# A minibinder against a VapC45 PIN-like domain

Target, a VapC45 PIN-like domain-containing protein from Sphaerotilaceae: MKVMFDNNLSETIARAISVLSEEKDLAERVVHLQEVFPAHMADTAWMDGLGAQGSCWVVITRDQLSKRAGEERKAIRRNGLIAYVLDNQWASQTFWPMASRLVDWWPLIVQHARTARAGVYRVPWKMGTARQLTSC

Starting binder, 66 residues: SNASISELSPKKQKKVDKLMEKELLKQVAKVKASGGGFFSDSKKQSDFMNAFNKAWQDAINELAAQ

Here is the predicted structure of the unmutated complex.
């Protein structure tokens, strides 16, 4: 699977996850959006760009994707993308708590993505005992 | 003797964040140099998290003392 971190996440975090994911059973590629697309490209345009590659792409974002009459959610579905949205509680965190929690979530995100249908899934800040990723 | 991140001004919190971003790159380079997997090795994960938690607390304490 291939993973893209949206512009609203640190390039440093994407690079760190890429290095930490250099295991045969995780992700074959982890990139930040700016490595592949212009920084100001509209979300639906780069989502269509990913869909055109014919690969299964996973997207990690802090954008709740709840605006613009659901255009971004439609682009995700029509392109066969699997998007993981870090919920609103992630936005109030300083760098290390946020990065460390993403590292804790990462194997669970990868495991979920292997069998998930195209769509949008919420990553709660609190992992809880169930450690579940739900469609939203 | 340990200060909390919330006790720092927003400017000092941003300084801590920049320090921790640099530390993240350093620690992942160390993991890469060690070979093998990270998520399949509980000791590497523990060592990684312990090193970061110590660096984070040290940075907070240093900025709080200024």
């Amino acid at each position: 699977m291939k993973v893209m971190f949206d512009n609203n996440l640190s390039e440093t975090i994407a690079r760190a996850i890429s290095v930490l994911s250099e295991e045969k059973d995780l992700a074959e590629r982890v990139v930040h959006l700016q490595e592949v697309f212009p920084a100001h490209m509209a979300d639906t345009a780069w989502m269509d760009g990913l869909g055109a590659q014919g690969s299964c792409w996973v997207v990690i974002t802090r954008d709740q994707l709840s605006k613009r009459a659901g255009e971004e959610r439609k682009a995700i579905r029509r392109n066969g993308l699997i998007a993981y949205v870090l919920d609103n509680q992630w936005a109030s965190q300083t760098f290390w708590p946020m990065a460390s929690r993403l590292v804790d979530w990462w194997p669970l995100i990868v495991q979920h993505a292997r069998t998930a249908r195209a769509g949008v899934y919420r990553v709660p800040w609190k992992m809880g005992t169930a450690r579940q990723l739900t469609s939203c | 003797s340990n200060a909390s991140i919330s006790e720092l001004s927003p400017k000092k919190q941003k300084k801590v964040d920049k320090l921790m971003e640099k530390e993240l790159l350093k620690q992942v380079a160390k993991v890469k140099a060690s070979g093998g997997g990270f998520f399949s090795d509980s000791k590497k994960q523990s060592d990684f998290m312990n090193a970061f938690n110590k660096a984070w607390q040290d940075a907070i304490n240093e900025l709080a003392a200024q």

The site was largely helical, with target A16, V19 and L20 on one side and target F95, W96 and V103 on the other. The binder covered it with two helices and a connecting loop, whose backbone hydrogen-bonded to target E23.

Each round made one swap in the template, the best design up to that point. All structures and changes in binding were computed, and none was checked by experiment.

## The contact face of helix 1

Round 1 made the swap V28H, replacing a valine that rested against target A16, V19 and L20. With histidine included, the binder was predicted to fall far short of the template. No reliable pose emerged, but a polar ring probably suited this nonpolar patch poorly.

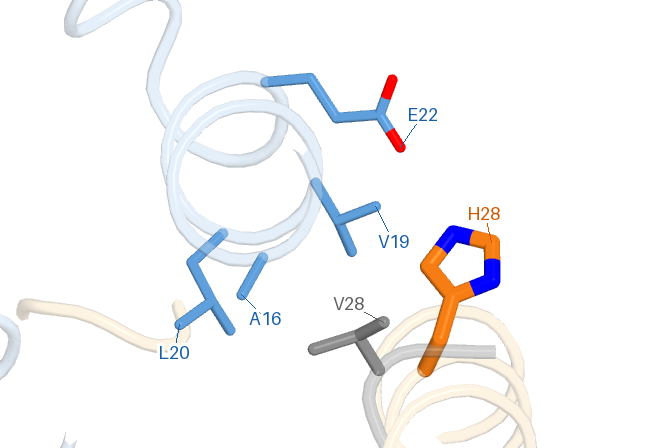
V28H beside target A16, V19, L20 and E22, with the old side chain gray, the new one orange and target residues blue. In every panel, a dashed line is a polar contact in that particular model; a bond that most other predictions lack is treated as absent in the text.

In round 2, E21W replaced a glutamate that hydrogen-bonded to target S10 and T12 and lay against T12 and F95. When it was introduced, predicted binding weakened greatly. Tryptophan touched target T12 and W96 without those bonds, and binder D17 lost its hold on target T94 and F95. The bulky ring apparently disturbed a partly polar site.

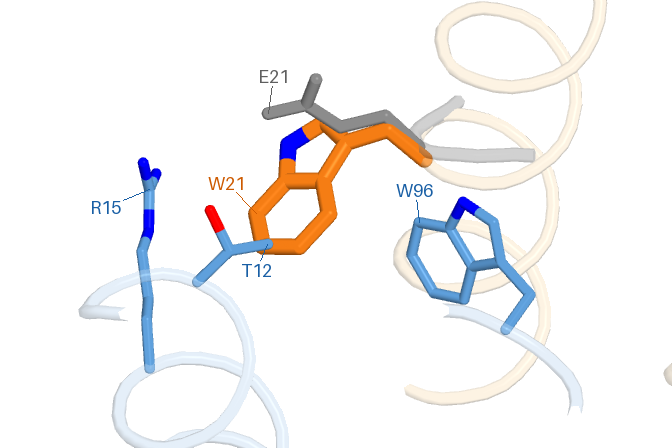
E21W with target T12, R15 and W96, the old binder laid onto the new pose.

Round 3 tried L25F, where leucine touched target T12. In the model, the swap appeared to leave the binder worse at binding. Phenylalanine met target R15 instead, suggesting that the ring fitted less easily beside the threonine.

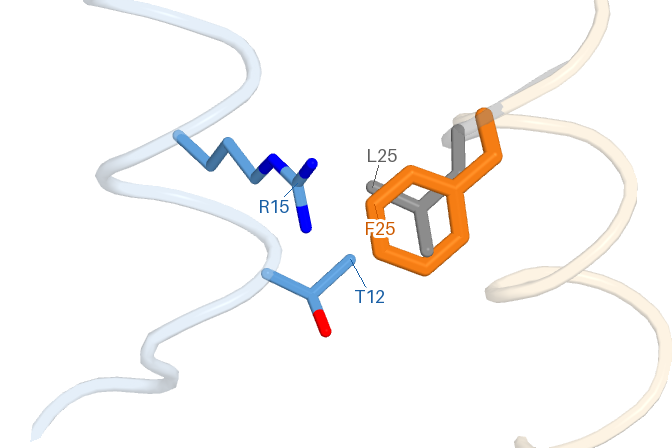
L25F with target T12 and R15.

## The loop and its flanking helices

Round 4 assessed F39W. The phenylalanine sat among target L20, L26, V103, W106 and P107, its backbone bonded to target E23. The variant's computed binding was on par with the template's. Tryptophan kept the packing and hydrogen-bonded to the backbone of target L20, while backbone bonding to target E23 shifted from binder positions 39 and 40 to G37. Gains and losses may have cancelled.

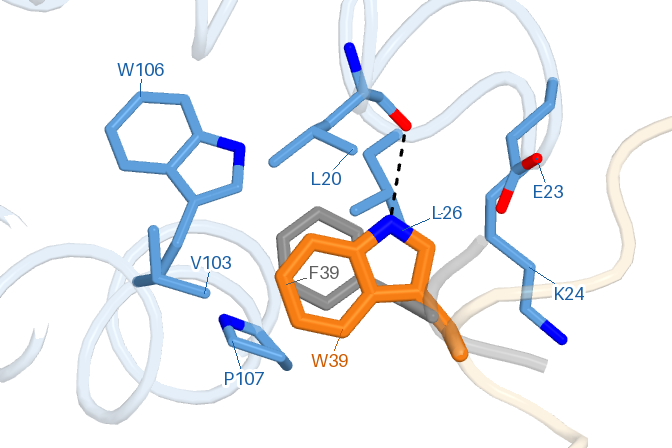
F39W with target L20, E23, K24, L26, V103, W106 and P107.

Round 5, E21F, returned to the glutamate that bonded to target S10 and T12. As long as it carried this swap, the binder was expected to underperform the template badly. Phenylalanine still lay against target T12 and F95 but could not form the hydrogen bonds. As with tryptophan, aromatic packing seemed a poor substitute for a polar group.

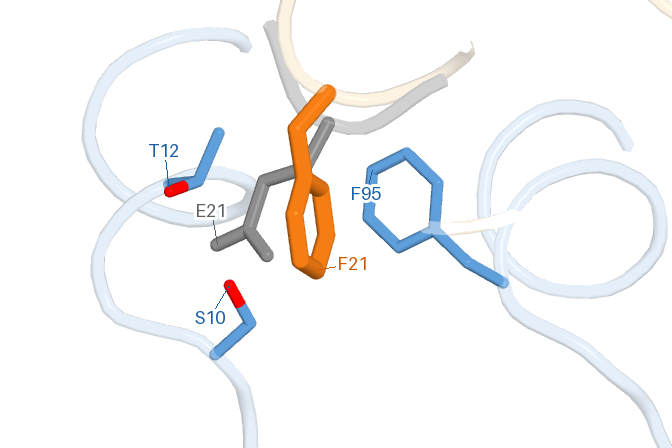
E21F with target S10, T12 and F95.

In round 6, F48Y added a hydroxyl to a helix 2 ring that touched target L20. Once it was introduced, modelled binding weakened. Tyrosine contacted target W96 instead, binder F38 and M49 both lost target V103, and M49 also lost target S100. Accommodating the hydroxyl probably loosened the neighboring packing.

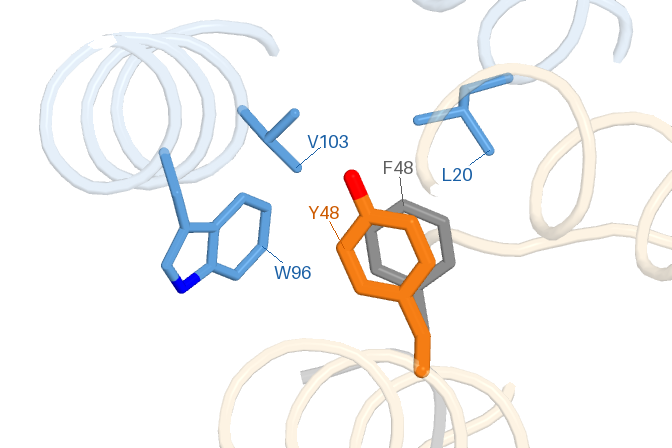
F48Y with target L20, W96 and V103.

Round 7 tried F38L, at a loop residue that leaned on target L20 and V103 and bonded through its backbone to target E23. In the model, the binder appeared no better or worse. Leucine retained the contacts with target L20 and E23, which apparently sufficed.

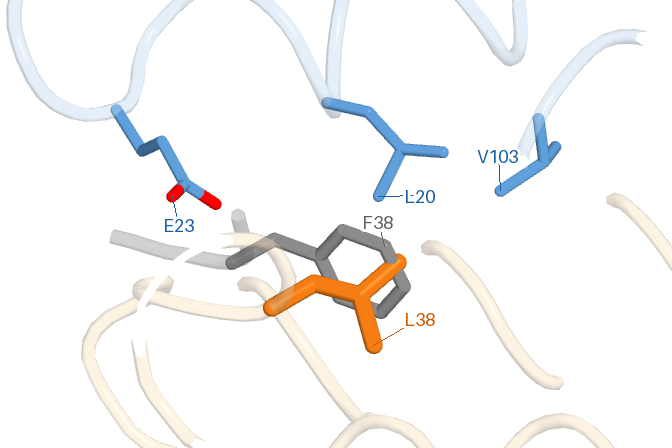
F38L with target L20, E23 and V103.

Round 8 assessed F39Y, in the pocket lined by target L20, L26, V103, W106 and P107. This variant's predicted binding was stronger, and it became the template. Tyrosine preserved the packing and the backbone bond to target E23 while adding a hydrogen bond to the backbone of target V103. Its hydroxyl likely found a partner without unseating the ring.

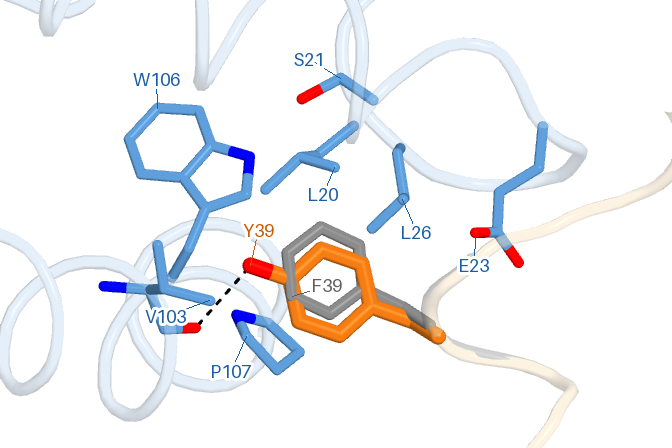
F39Y with target L20, S21, E23, L26, V103, W106 and P107.

In round 9, F38A removed the ring that lay on target L20 and V103. With alanine included, the binder was predicted to trail the template by a wide margin. The backbone bond to target E23 survived, but the side-chain packing vanished, and binder V31 and M49 lost target L20 and V103, respectively. Read alongside F38L, this suggested a need for hydrophobic bulk, aromatic or otherwise.

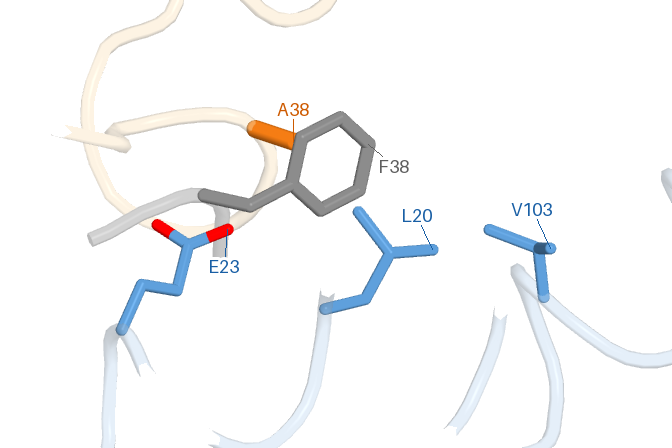
F38A with target L20, E23 and V103.

## The middle of helix 1

Round 10 made L24R, at a leucine nestled among target T12, A16 and F95. When arginine entered the template, computed binding weakened sharply. The pose was too uncertain to interpret, though a long, charged side chain was probably hard to bury there.

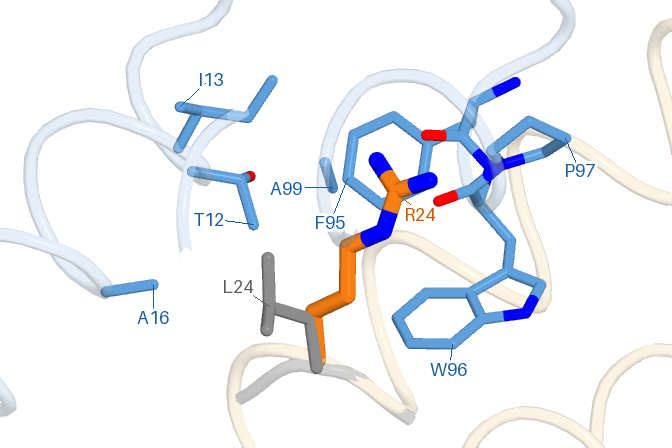
L24R laid onto the earlier design's pose, with target T12, I13, A16, F95, W96, P97 and A99.

Round 11, V28F, enlarged the residue facing target A16, V19 and L20. In the model, this appeared to make binding far worse. The ring touched target R15 and V19, leaving A16 and L20, and binder L25 lost target R15. Since histidine also fared badly, the position seemed to require compactness.

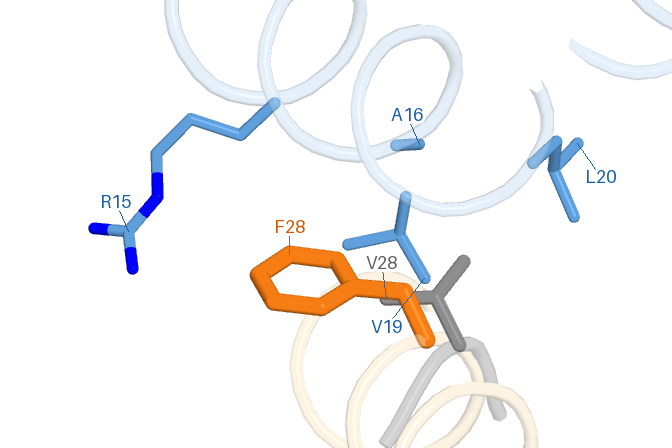
V28F with target R15, A16, V19 and L20.

Round 12 assessed M20Y, where methionine lay against target F95 and W96. The variant's predicted binding roughly matched the template's. Tyrosine additionally reached target I13 and A99 and hydrogen-bonded to target S10, but binder D17, E21 and L24 each gave up an interaction with target F95. The new contacts may only have repaid those losses.

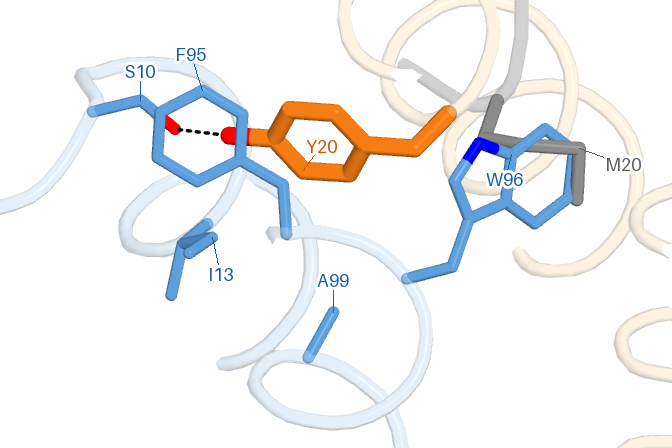
M20Y with target S10, I13, F95, W96 and A99.

In round 13, L25D replaced a leucine that by then touched target T12 and R15. With aspartate included, the binder was expected to track the template closely. A salt bridge formed with target R15, plausibly compensating for the lost packing.

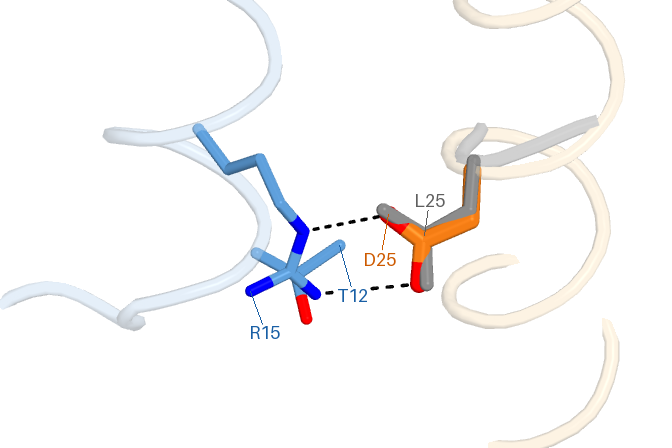
L25D with target T12 and R15.

Round 14 tried L24H, again at the leucine among target T12, A16 and F95. On its introduction, predicted binding fell steeply. As with arginine, no dependable pose was found, and the two results together pointed to a need for a nonpolar side chain.

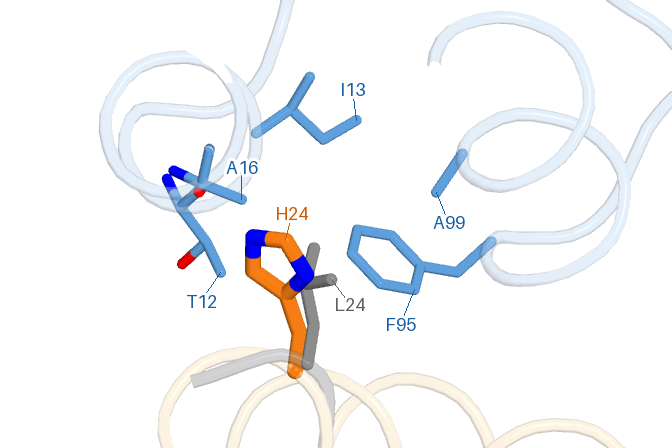
L24H laid onto the earlier design's pose, with target T12, I13, A16, F95 and A99.

## Target W96, T94 and the loop pocket

Round 15 made F52N, at a helix 2 ring resting on target W96. In the model, the swap appeared to improve binding, and it joined F39Y in the template. Asparagine still touched target W96, while binder E21 regained a hydrogen bond to target T12 and binder F48 reached target V103. A smaller residue may have let the helices settle, though its own contacts did not explain the gain.

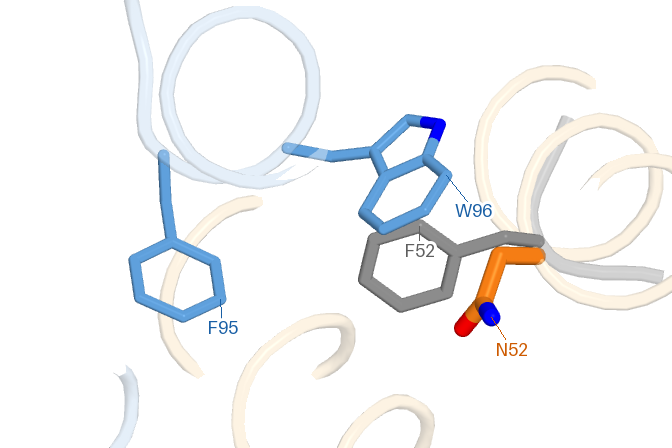
F52N with target F95 and W96.

Round 16 assessed Q13M, at a helix 1 glutamine that only grazed target T94. Computed binding was level with the template's. Methionine made no lasting contact, so the position probably lay too far out to matter.

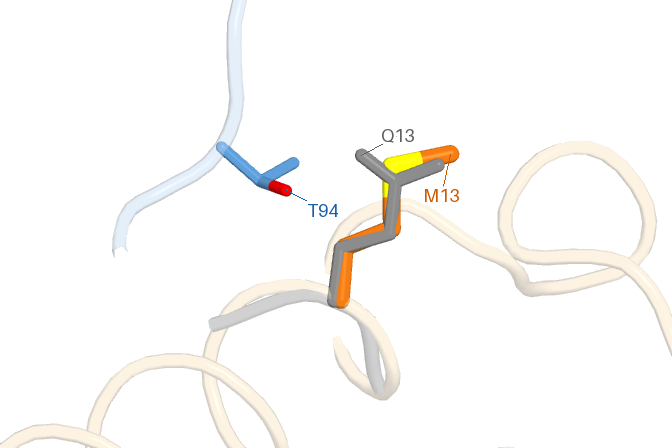
Q13M with target T94.

In round 17, Y39W replaced the tyrosine that filled the pocket and bonded to the backbone of target V103. With tryptophan included, the binder was predicted to stay close to the template, which was retained. The ring kept the pocket contacts and bonded to the backbone of target L20 instead, while binder positions 39 and 40 lost their bonds to target E23. Tryptophan had now tied with both phenylalanine and tyrosine in different templates, a result the contacts did not explain.

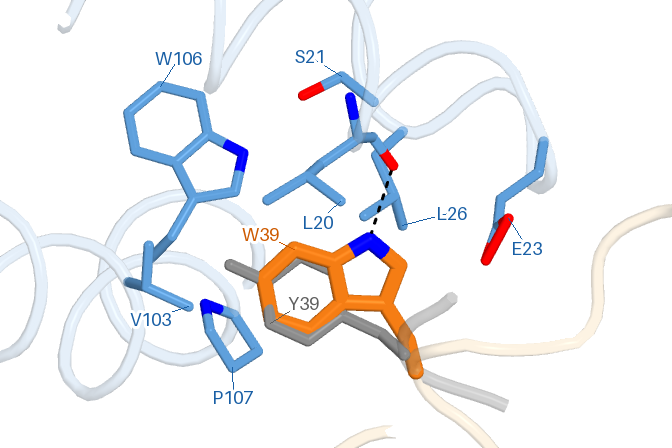
Y39W with target L20, S21, E23, L26, V103, W106 and P107.

## The interface as a whole

The best design carried F39Y and F52N. Its interface was modelled with confidence, and its predicted binding was far better than that of the starting binder.

Final sequence: SNASISELSPKKQKKVDKLMEKELLKQVAKVKASGGGFYSDSKKQSDFMNANNKAWQDAINELAAQ

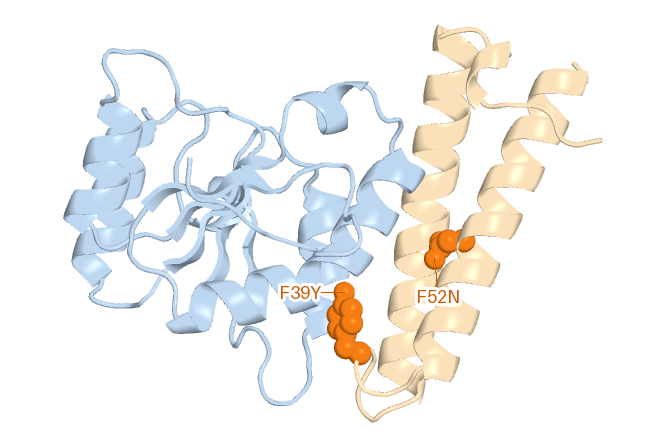
The final complex, with the target pale blue, the binder pale orange and the side chains changed by F39Y and F52N as orange spheres.

On binder helix 1, the predictions favored modestly sized aliphatic residues, L24 and V28, over the patch around target A16, and polar E21 beside target T12. Binder position 20 accepted methionine or tyrosine, and position 25 accepted leucine or an aspartate paired with target R15.

In the binder loop, they favored a substantial hydrophobic residue at 38, a backbone within reach of target E23, and an aromatic ring at 39, where tyrosine improved on phenylalanine and tryptophan was tolerated. On helix 2, they favored phenylalanine at 48 and asparagine at 52. Binder M49, N53 and W56 also contacted target W96 but were never varied.

The binder choices to avoid, according to the predictions, were rings at 21 or 28, arginine or histidine at 24, phenylalanine at 25, alanine at 38 and tyrosine at 48.